Side-chain changes in a nanobody modelled against dehydrogenase/reductase SDR family member 11

The target was dehydrogenase/reductase SDR family member 11, with the sequence: MERWSGRLALVTGPSAGIGASVTRRLVAEGMRVVGAARSVERVQALADELKGHPGTLIPNKCDITKDDQVVSMFARIKRELGGVDVCVNNAGLAVLKDLLEGSPEEWCSMLDLNVVAVCLCTREAVASMRERDVDDGHVLHSTGWSLAGLPGCWLAARDSP

The starting nanobody, numbered sequentially along its chain, was: QGQLVESGGGLVQPGGSLRLSCADAGDNFRYYGMAWYRQAPGKERELVARIYVDGSTDYADFVKGRFTISRDNAKSTLYLQMNSLKPEDTAMYYCARKDYRYWLSGDAYYWGQGTRVTVSA

Here is the predicted structure of the unmutated complex.
């Protein structure tokens, strides 16, 4: 676990469901964890709860469906924190509605959060790893879709409880 | 968390030089942004210089190329090389390590106890 001490993780959706559990574990292992959310109050509350643990939760306000905000977040991370070695794409919205009851706005919001945001964060995280020659970096996905396991990449189906 | 210990302050004539050091006893020094601040008697604490994790630096306007901030990650030590010192530089100088719990609200730091620099004619 000392391998990860002080290294940086990005977690989207860090205060809800599986994201909170992952965040707690990473902080307990001594990692610095940037927790990205549009509303940071619950992320801050979790950060306060985790005081005294080896790592740190760093709340960051970011709409991860917006390219300019993701790019800005990663630029600040690079300058102030060094770069991302672990990226956990956990933010997601599983809508339990029938497709016939949804609206185009609802469908686009689901795709933005579950597809676009994952692509944006993954692109920036991988770029960060490559420019620093990180060879043991990880990108983990917790999406609403099931994909077959791929070598060097974890993907999981995710439904809202 | 480690304690920040400043050293290298003292009394110096105008035009002289001093090198301040700040030892960080904590682990993971290389992962934190660092800064030097100063406080003259009766004044607010003000930024002198900061160094980011990527090695980039910012300096206050009053520095005008006279001071250089640097770090040695292997020794967990922050430095401030101060040249061409002026009486106006007389102050308590504080080492600061970035406190990322306050990432949202801007610059927050863990502070050292300070080292005094006196520049007298």
């Amino acid at each position: 676990m000392e391998r990860w001490s002080g290294r940086l993780a990005l977690v989207t959706g860090p205060s809800a469901g599986i994201g909170a559990s992952v965040t707690r574990r990473l902080v307990a292992e001594g990692m610095r964890v940037v927790g990205a959310a549009r509303s940071v109050e619950r992320v801050q509350a979790l950060a306060d709860e985790l005081k005294g643990h080896p790592g740190t939760l760093i709340p960051n306000k970011c709409d991860i469906t917006k390219d300019d905000q993701v790019v800005s977040m990663f630029a600040r991370i690079k300058r102030e924190l060094g770069g991302v070695d672990v990226c956990v794409n956990n933010a997601g919205l599983a809508v339990l509605k029938d497709l016939l009851e949804g609206s185009p706005e609802e469908w686009c919001s689901m795709l933005d959060l579950n597809v676009v945001a994952v692509c944006l964060c993954t692109r920036e995280a991988v770029a960060s790893m490559r420019e620093r020659d990180v060879d043991d970096g990880h990108v983990l996905h917790s999406t609403g879709w099931s994909l077959a396991g791929l070598p060097g990449c974890w993907l999981a189906a995710r439904d809202s409880p | 968390q480690g304690q920040l210990v400043e050293s290298g302050g003292g009394l110096v004539q105008p035009g002289g030089s001093l090198r301040l050091s700040c030892a960080d006893a904590g682990d993971n020094f290389r992962y934190y942004g660092m800064a030097w601040y100063r406080q003259a008697p009766g004044k607010e604490r003000e930024l002198v210089a900061r160094i980011y994790v990527d090695g980039s630096t910012d300096y206050a306007d009053f520095v005008k190329g006279r001071f250089t901030i640097s770090r040695d990650n292997a020794k967990s030590t922050l430095y401030l090389q101060m040249n061409s010192l002026k009486p106006e530089d007389t102050a308590m100088y504080y080492c600061a390590r970035k406190d990322y719990r306050y990432w949202l609200s801007g610059d927050a730091y863990y502070w050292g106890q300070g080292t005094r620099v006196t520049v007298s004619a």

All structures and binding effects described here are computed estimates that experiments would have to confirm.

The first candidate, p.Ser56Thr + p.Trp103Tyr, had weaker predicted binding than the start, which remained the working design. Binder Ser56 had hydrogen-bonded to target Arg79, while Trp103 in CDR3 had lain against target Ile58, Asn60, Arg76, Glu80 and Leu81. The candidate could not be placed reliably on the target. A smaller ring may have filled the tryptophan site poorly, although neither change was tested alone.

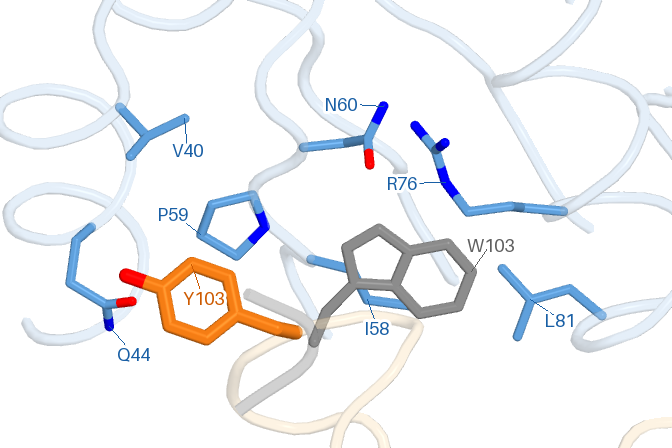
The p.Trp103Tyr change, with the old side chain in gray, the new one in orange and target residues, including Ile58, Asn60, Arg76 and Leu81, in blue. In every panel, a dashed line is a polar contact in that particular model; only those that persist from model to model count as bonds in the text.

With p.Gly33Pro in CDR1, the modelled interface deteriorated, and the change was set aside. The glycine had only grazed target Glu80. Proline restricts the backbone far more than glycine, but no dependable binding geometry emerged to show whether this mattered.

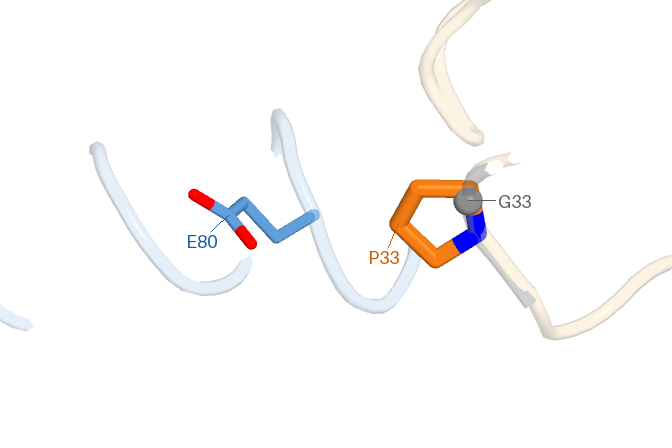
The p.Gly33Pro change beside target Glu80.

The CDR3 change p.Tyr100Val strengthened predicted binding and entered the working design. Valine kept the tyrosine's contacts with target Ile58 and Leu81 but gave up its hydrogen bond to the Glu80 backbone. Elsewhere, binder Asn28 gained a hydrogen bond to target Ser5. The two aliphatic target residues may have been better matched by an aliphatic partner than by a bulky, polar-tipped ring.

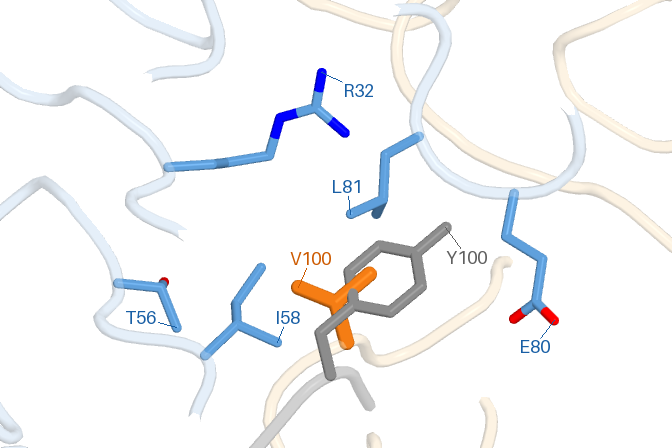
The p.Tyr100Val change near target Ile58, Glu80 and Leu81.

The candidate p.Gly33Pro + p.Gly106Asp was superior by the score, and both changes were carried forward. Binder Pro33 rested against target Glu80, whereas Asp106 found no lasting partner. Binder Tyr32 now met target Arg32, and the backbone of binder Arg101 bonded to target Gln44, although some contacts lapsed, including the bond to target Ser5. Since proline alone had been unfavorable earlier, its effect may have depended on Val100 or Asp106, or the gain may have come from the aspartate.

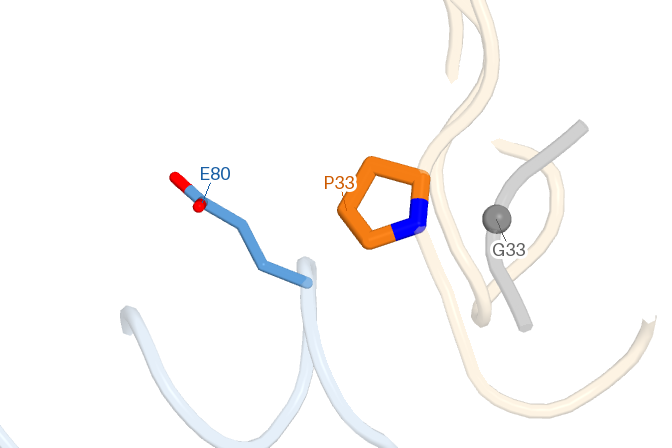
The p.Gly33Pro change, shown with target Glu80.

The modelled interaction got stronger with p.Tyr31Asn + p.Val53Tyr + p.Val100Leu, which became the working design. Binder Asn31 preserved a backbone hydrogen bond to target Arg32 and added a bond to the backbone of target Gly6. In CDR2, Tyr53 retained the main-chain bond with target Arg79 and extended to Gly82. Binder Leu100 lay against target Arg32, Ile58 and Leu81, where valine had most recently touched Thr56 and Ile58. The longer aliphatic chain plausibly fitted this patch more fully, but its contribution was not isolated.

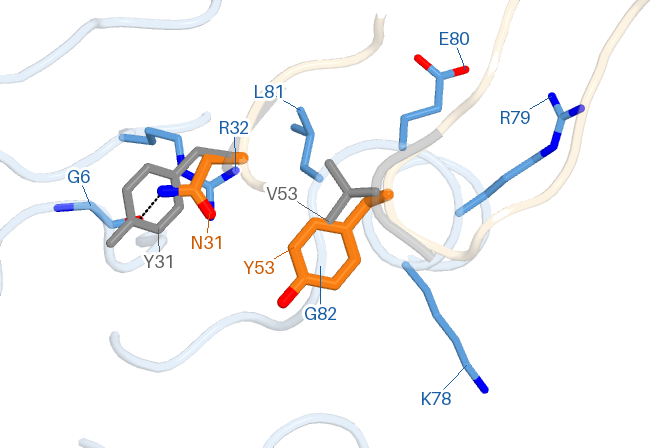
The p.Val53Tyr and p.Tyr31Asn changes with target Gly6, Arg32 and Lys78 through Gly82.

The reversion p.Tyr53Val left predicted binding essentially unchanged, so Tyr53 stayed. Valine lost the contact with target Gly82 but maintained those with Glu80 and Leu81, along with the main-chain bond to Arg79. The ring therefore seemed dispensable, suggesting that the preceding gain owed more to binder Asn31, Leu100 or both.

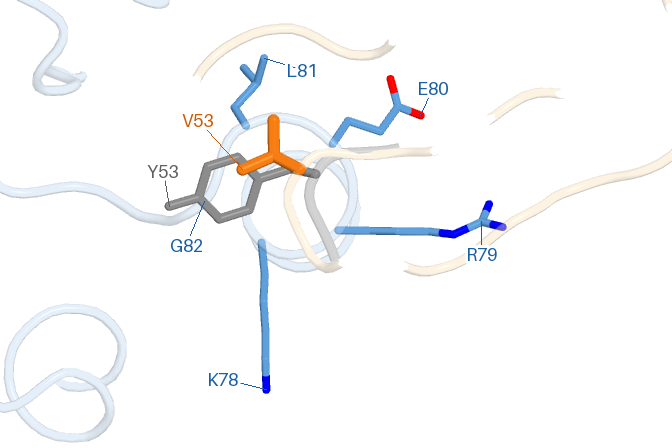
The p.Tyr53Val change against target Lys78 through Gly82.

The combination p.Tyr52Phe + p.Ser56Tyr + p.Tyr102Phe was about level with the working design by the score and was not adopted. Binder Phe52 still covered target Arg79 and Glu80, and Tyr56 replaced a hydrogen bond to that arginine with packing. Binder Phe102 remained against target Gln44 but could not bond to Asp48. The salt bridge to target Arg79 passed from binder Asp58 to Asp54, which may have cushioned these losses.

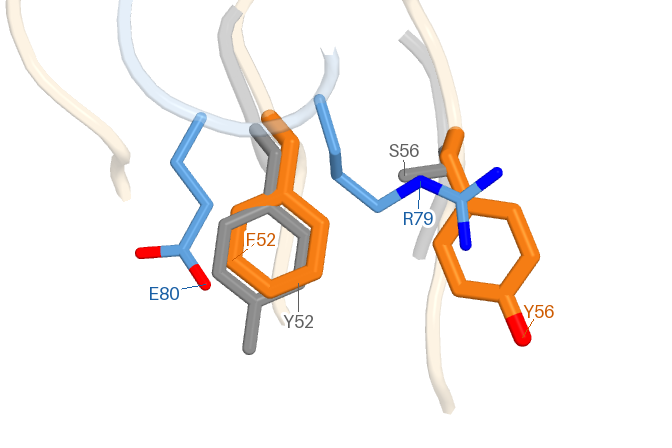
The p.Tyr52Phe and p.Ser56Tyr changes beside target Arg79 and Glu80.

For p.Tyr52Asn + p.Ser56Tyr + p.Asp58Tyr, predicted binding was far weaker, and the candidate was discarded. All three original side chains had engaged target Arg79, through packing, a hydrogen bond and a salt bridge, respectively. None of their replacements did so, although binder Asn52 still touched target Glu80. Stripping several partners from the arginine at once was a likely cause, and the bond from binder Asn31 to target Gly6 also disappeared.

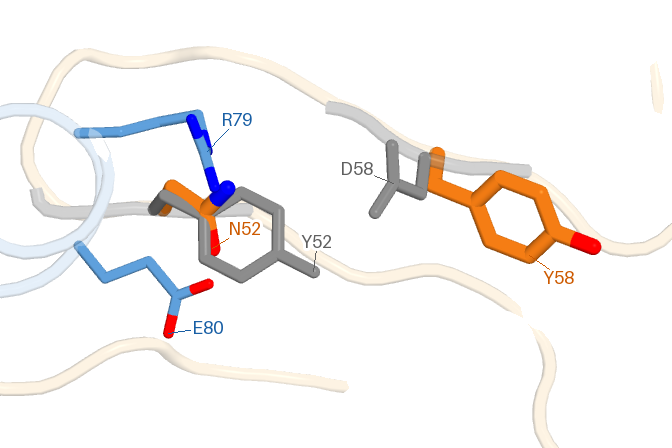
The p.Tyr52Asn and p.Asp58Tyr changes beside target Arg79 and Glu80.

Introducing p.Asn28Gly + p.Tyr102Gln made little difference to predicted binding, and the working design stood. Binder Asn28 had only brushed target Ser5, while Tyr102 had contacted target Gln44 and bonded to Asp48. Neither replacement held a steady contact, and binder Asn31 again lost its bond to target Gly6. These interactions thus appeared to be of secondary importance.

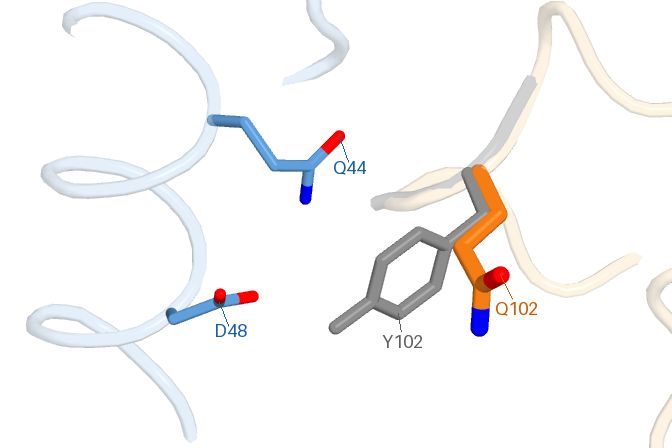
The p.Tyr102Gln change with target Gln44 and Asp48.

The modelled interface deteriorated sharply with p.Tyr52Leu + p.Tyr53Ala + p.Arg101Leu, and none of these changes was kept. Binder Leu52 and Ala53 preserved most of their predecessors' contacts. Binder Leu101 still lay against target Ala47 and Lys51 and removed a positive charge from beside that lysine, but it forfeited the salt bridge to target Asp48. Binder Tyr102 also lost its bond to Asp48, and binder Asp58 its bridge to target Arg79. The loss of charge pairing at two sites offered a plausible explanation, without singling out one change.

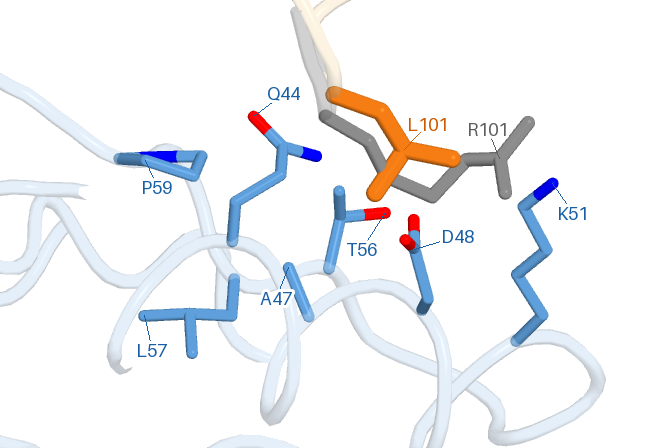
The p.Arg101Leu change among target Gln44, Ala47, Asp48, Lys51 and Thr56.

The pair p.Tyr53Ser + p.Arg101Asn was inferior by the score and was dropped. Binder Ser53 bonded to the backbone of target Glu80, but the main-chain bond to Arg79 was gone. Binder Asn101 gained a bond to the backbone of target Leu57 while losing the Asp48 salt bridge and the Ala47 contact. The new hydrogen bonds apparently did not make up for what was lost.

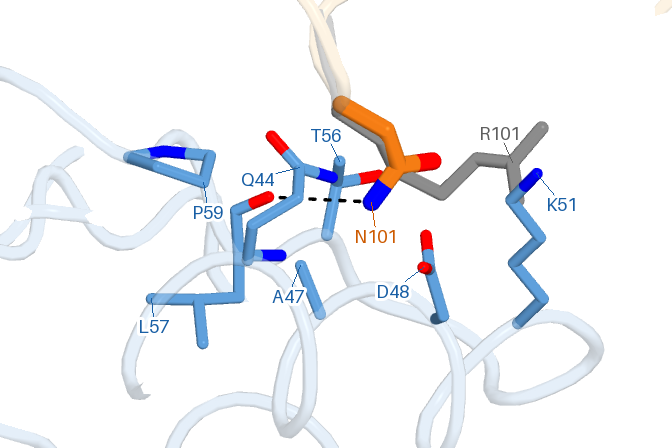
The p.Arg101Asn change among target Gln44, Asp48, Lys51 and Leu57.

With p.Tyr53Phe + p.Leu100Trp + p.Trp103Gln, the modelled interaction got much weaker, and the working design was retained. No trustworthy arrangement of the complex was obtained, so only the former contacts could be interpreted. Binder Leu100 and Trp103 had shared target Ile58 and Leu81. Tryptophan at position 100 might have crowded this patch, and glutamine at 103 would have offered it much less nonpolar surface. Phe53 seemed a less likely cause, since that binder position had tolerated valine.

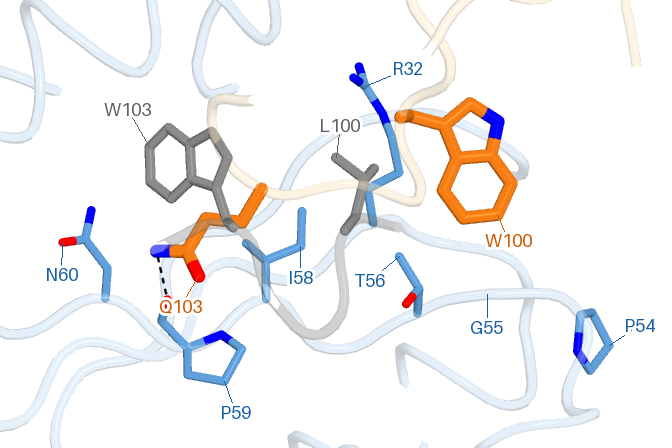
The p.Trp103Gln and p.Leu100Trp changes near target Arg32, Thr56, Ile58 and Asn60.

Predicted binding held roughly steady with p.Leu104Asp, which was not taken forward. The leucine had touched target Val40 and Asn60, whereas aspartate formed a salt bridge with target Arg76. Binder Asn31 also gained a hydrogen bond to target Arg32. Polar interactions seemed to have replaced packing at about equal value.

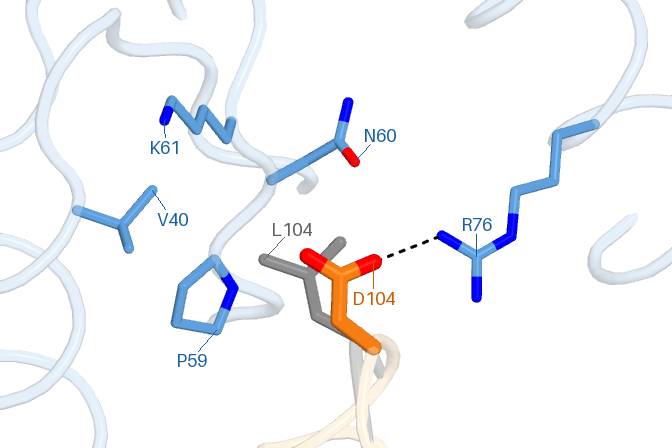
The p.Leu104Asp change with target Val40, Asn60 and Arg76.

The candidate p.Asp58Gln was comparable to the working design by the score and did not replace it. The salt bridge to target Arg79 vanished, while binder Asn31 gained a hydrogen bond to target Arg32. The bridge therefore appeared expendable when the rest of CDR2 was left intact.

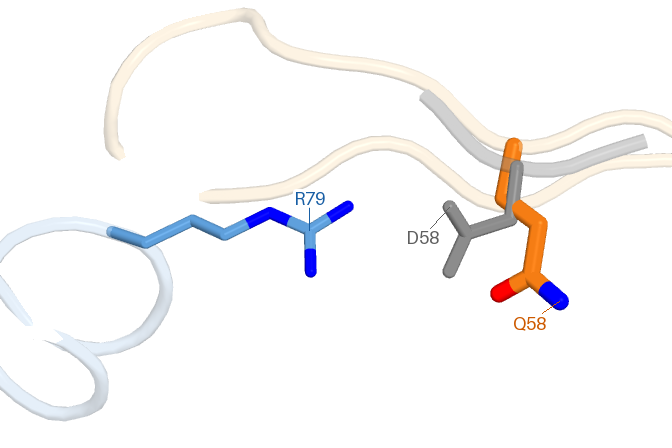
The p.Asp58Gln change beside target Arg79.

After p.Asp58Glu, the modelled interaction was about as strong as before, and aspartate was kept. Glutamate maintained the salt bridge to target Arg79, so the longer acidic side chain was accommodated without evident benefit.

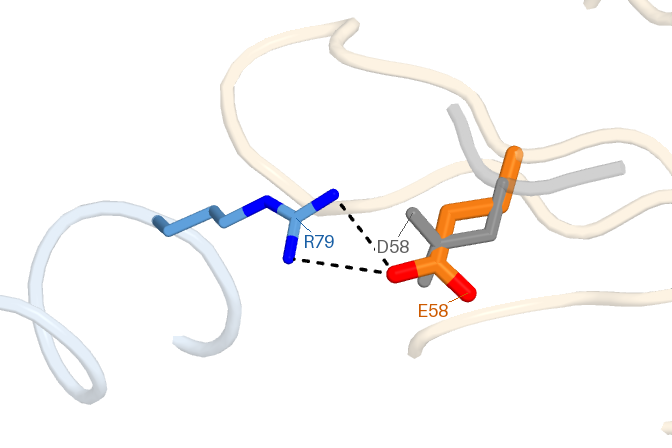
The p.Asp58Glu change beside target Arg79.

The best design overall carried p.Tyr31Asn + p.Gly33Pro + p.Val53Tyr + p.Tyr100Leu + p.Gly106Asp. Its interface was modelled with confidence, and its predicted binding was far stronger than that of the start.

Its sequence was: QGQLVESGGGLVQPGGSLRLSCADAGDNFRNYPMAWYRQAPGKERELVARIYYDGSTDYADFVKGRFTISRDNAKSTLYLQMNSLKPEDTAMYYCARKDLRYWLSDDAYYWGQGTRVTVSA

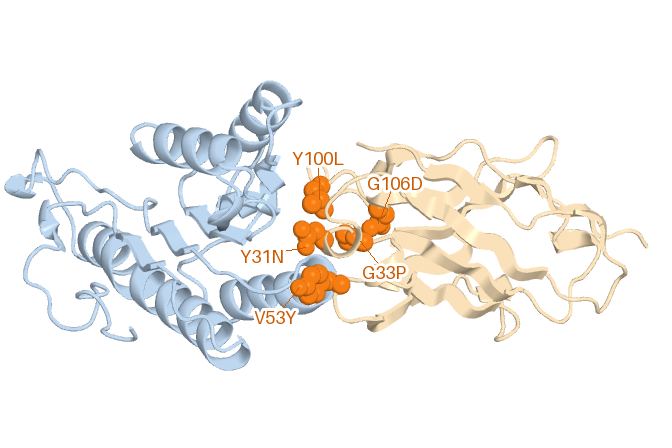
The whole final complex, with the target in pale blue, the binder in pale orange and the side chains that differ from the start as orange spheres.

Taken together, the predictions favored a binder that covered target Ile58 and Leu81 with tryptophan at position 103 and an aliphatic residue, leucine in the best design, at 100. They also favored surrounding target Arg79 with CDR2, through an aromatic ring at binder position 52 and main-chain hydrogen bonds from 53 and 54, and pairing binder Arg101 with target Asp48. Binder Asn31, Pro33 and Asp106 belonged to favorable combinations, although their individual benefits remained unresolved.

Binder positions 28, 53, 56, 58, 102 and 104 each accepted at least one alternative with little predicted effect. The models argued against shrinking binder Trp103, placing a bulky ring at 100, removing the charge at 101 or withdrawing several partners from target Arg79 together, though most of these cautions rested on combined changes.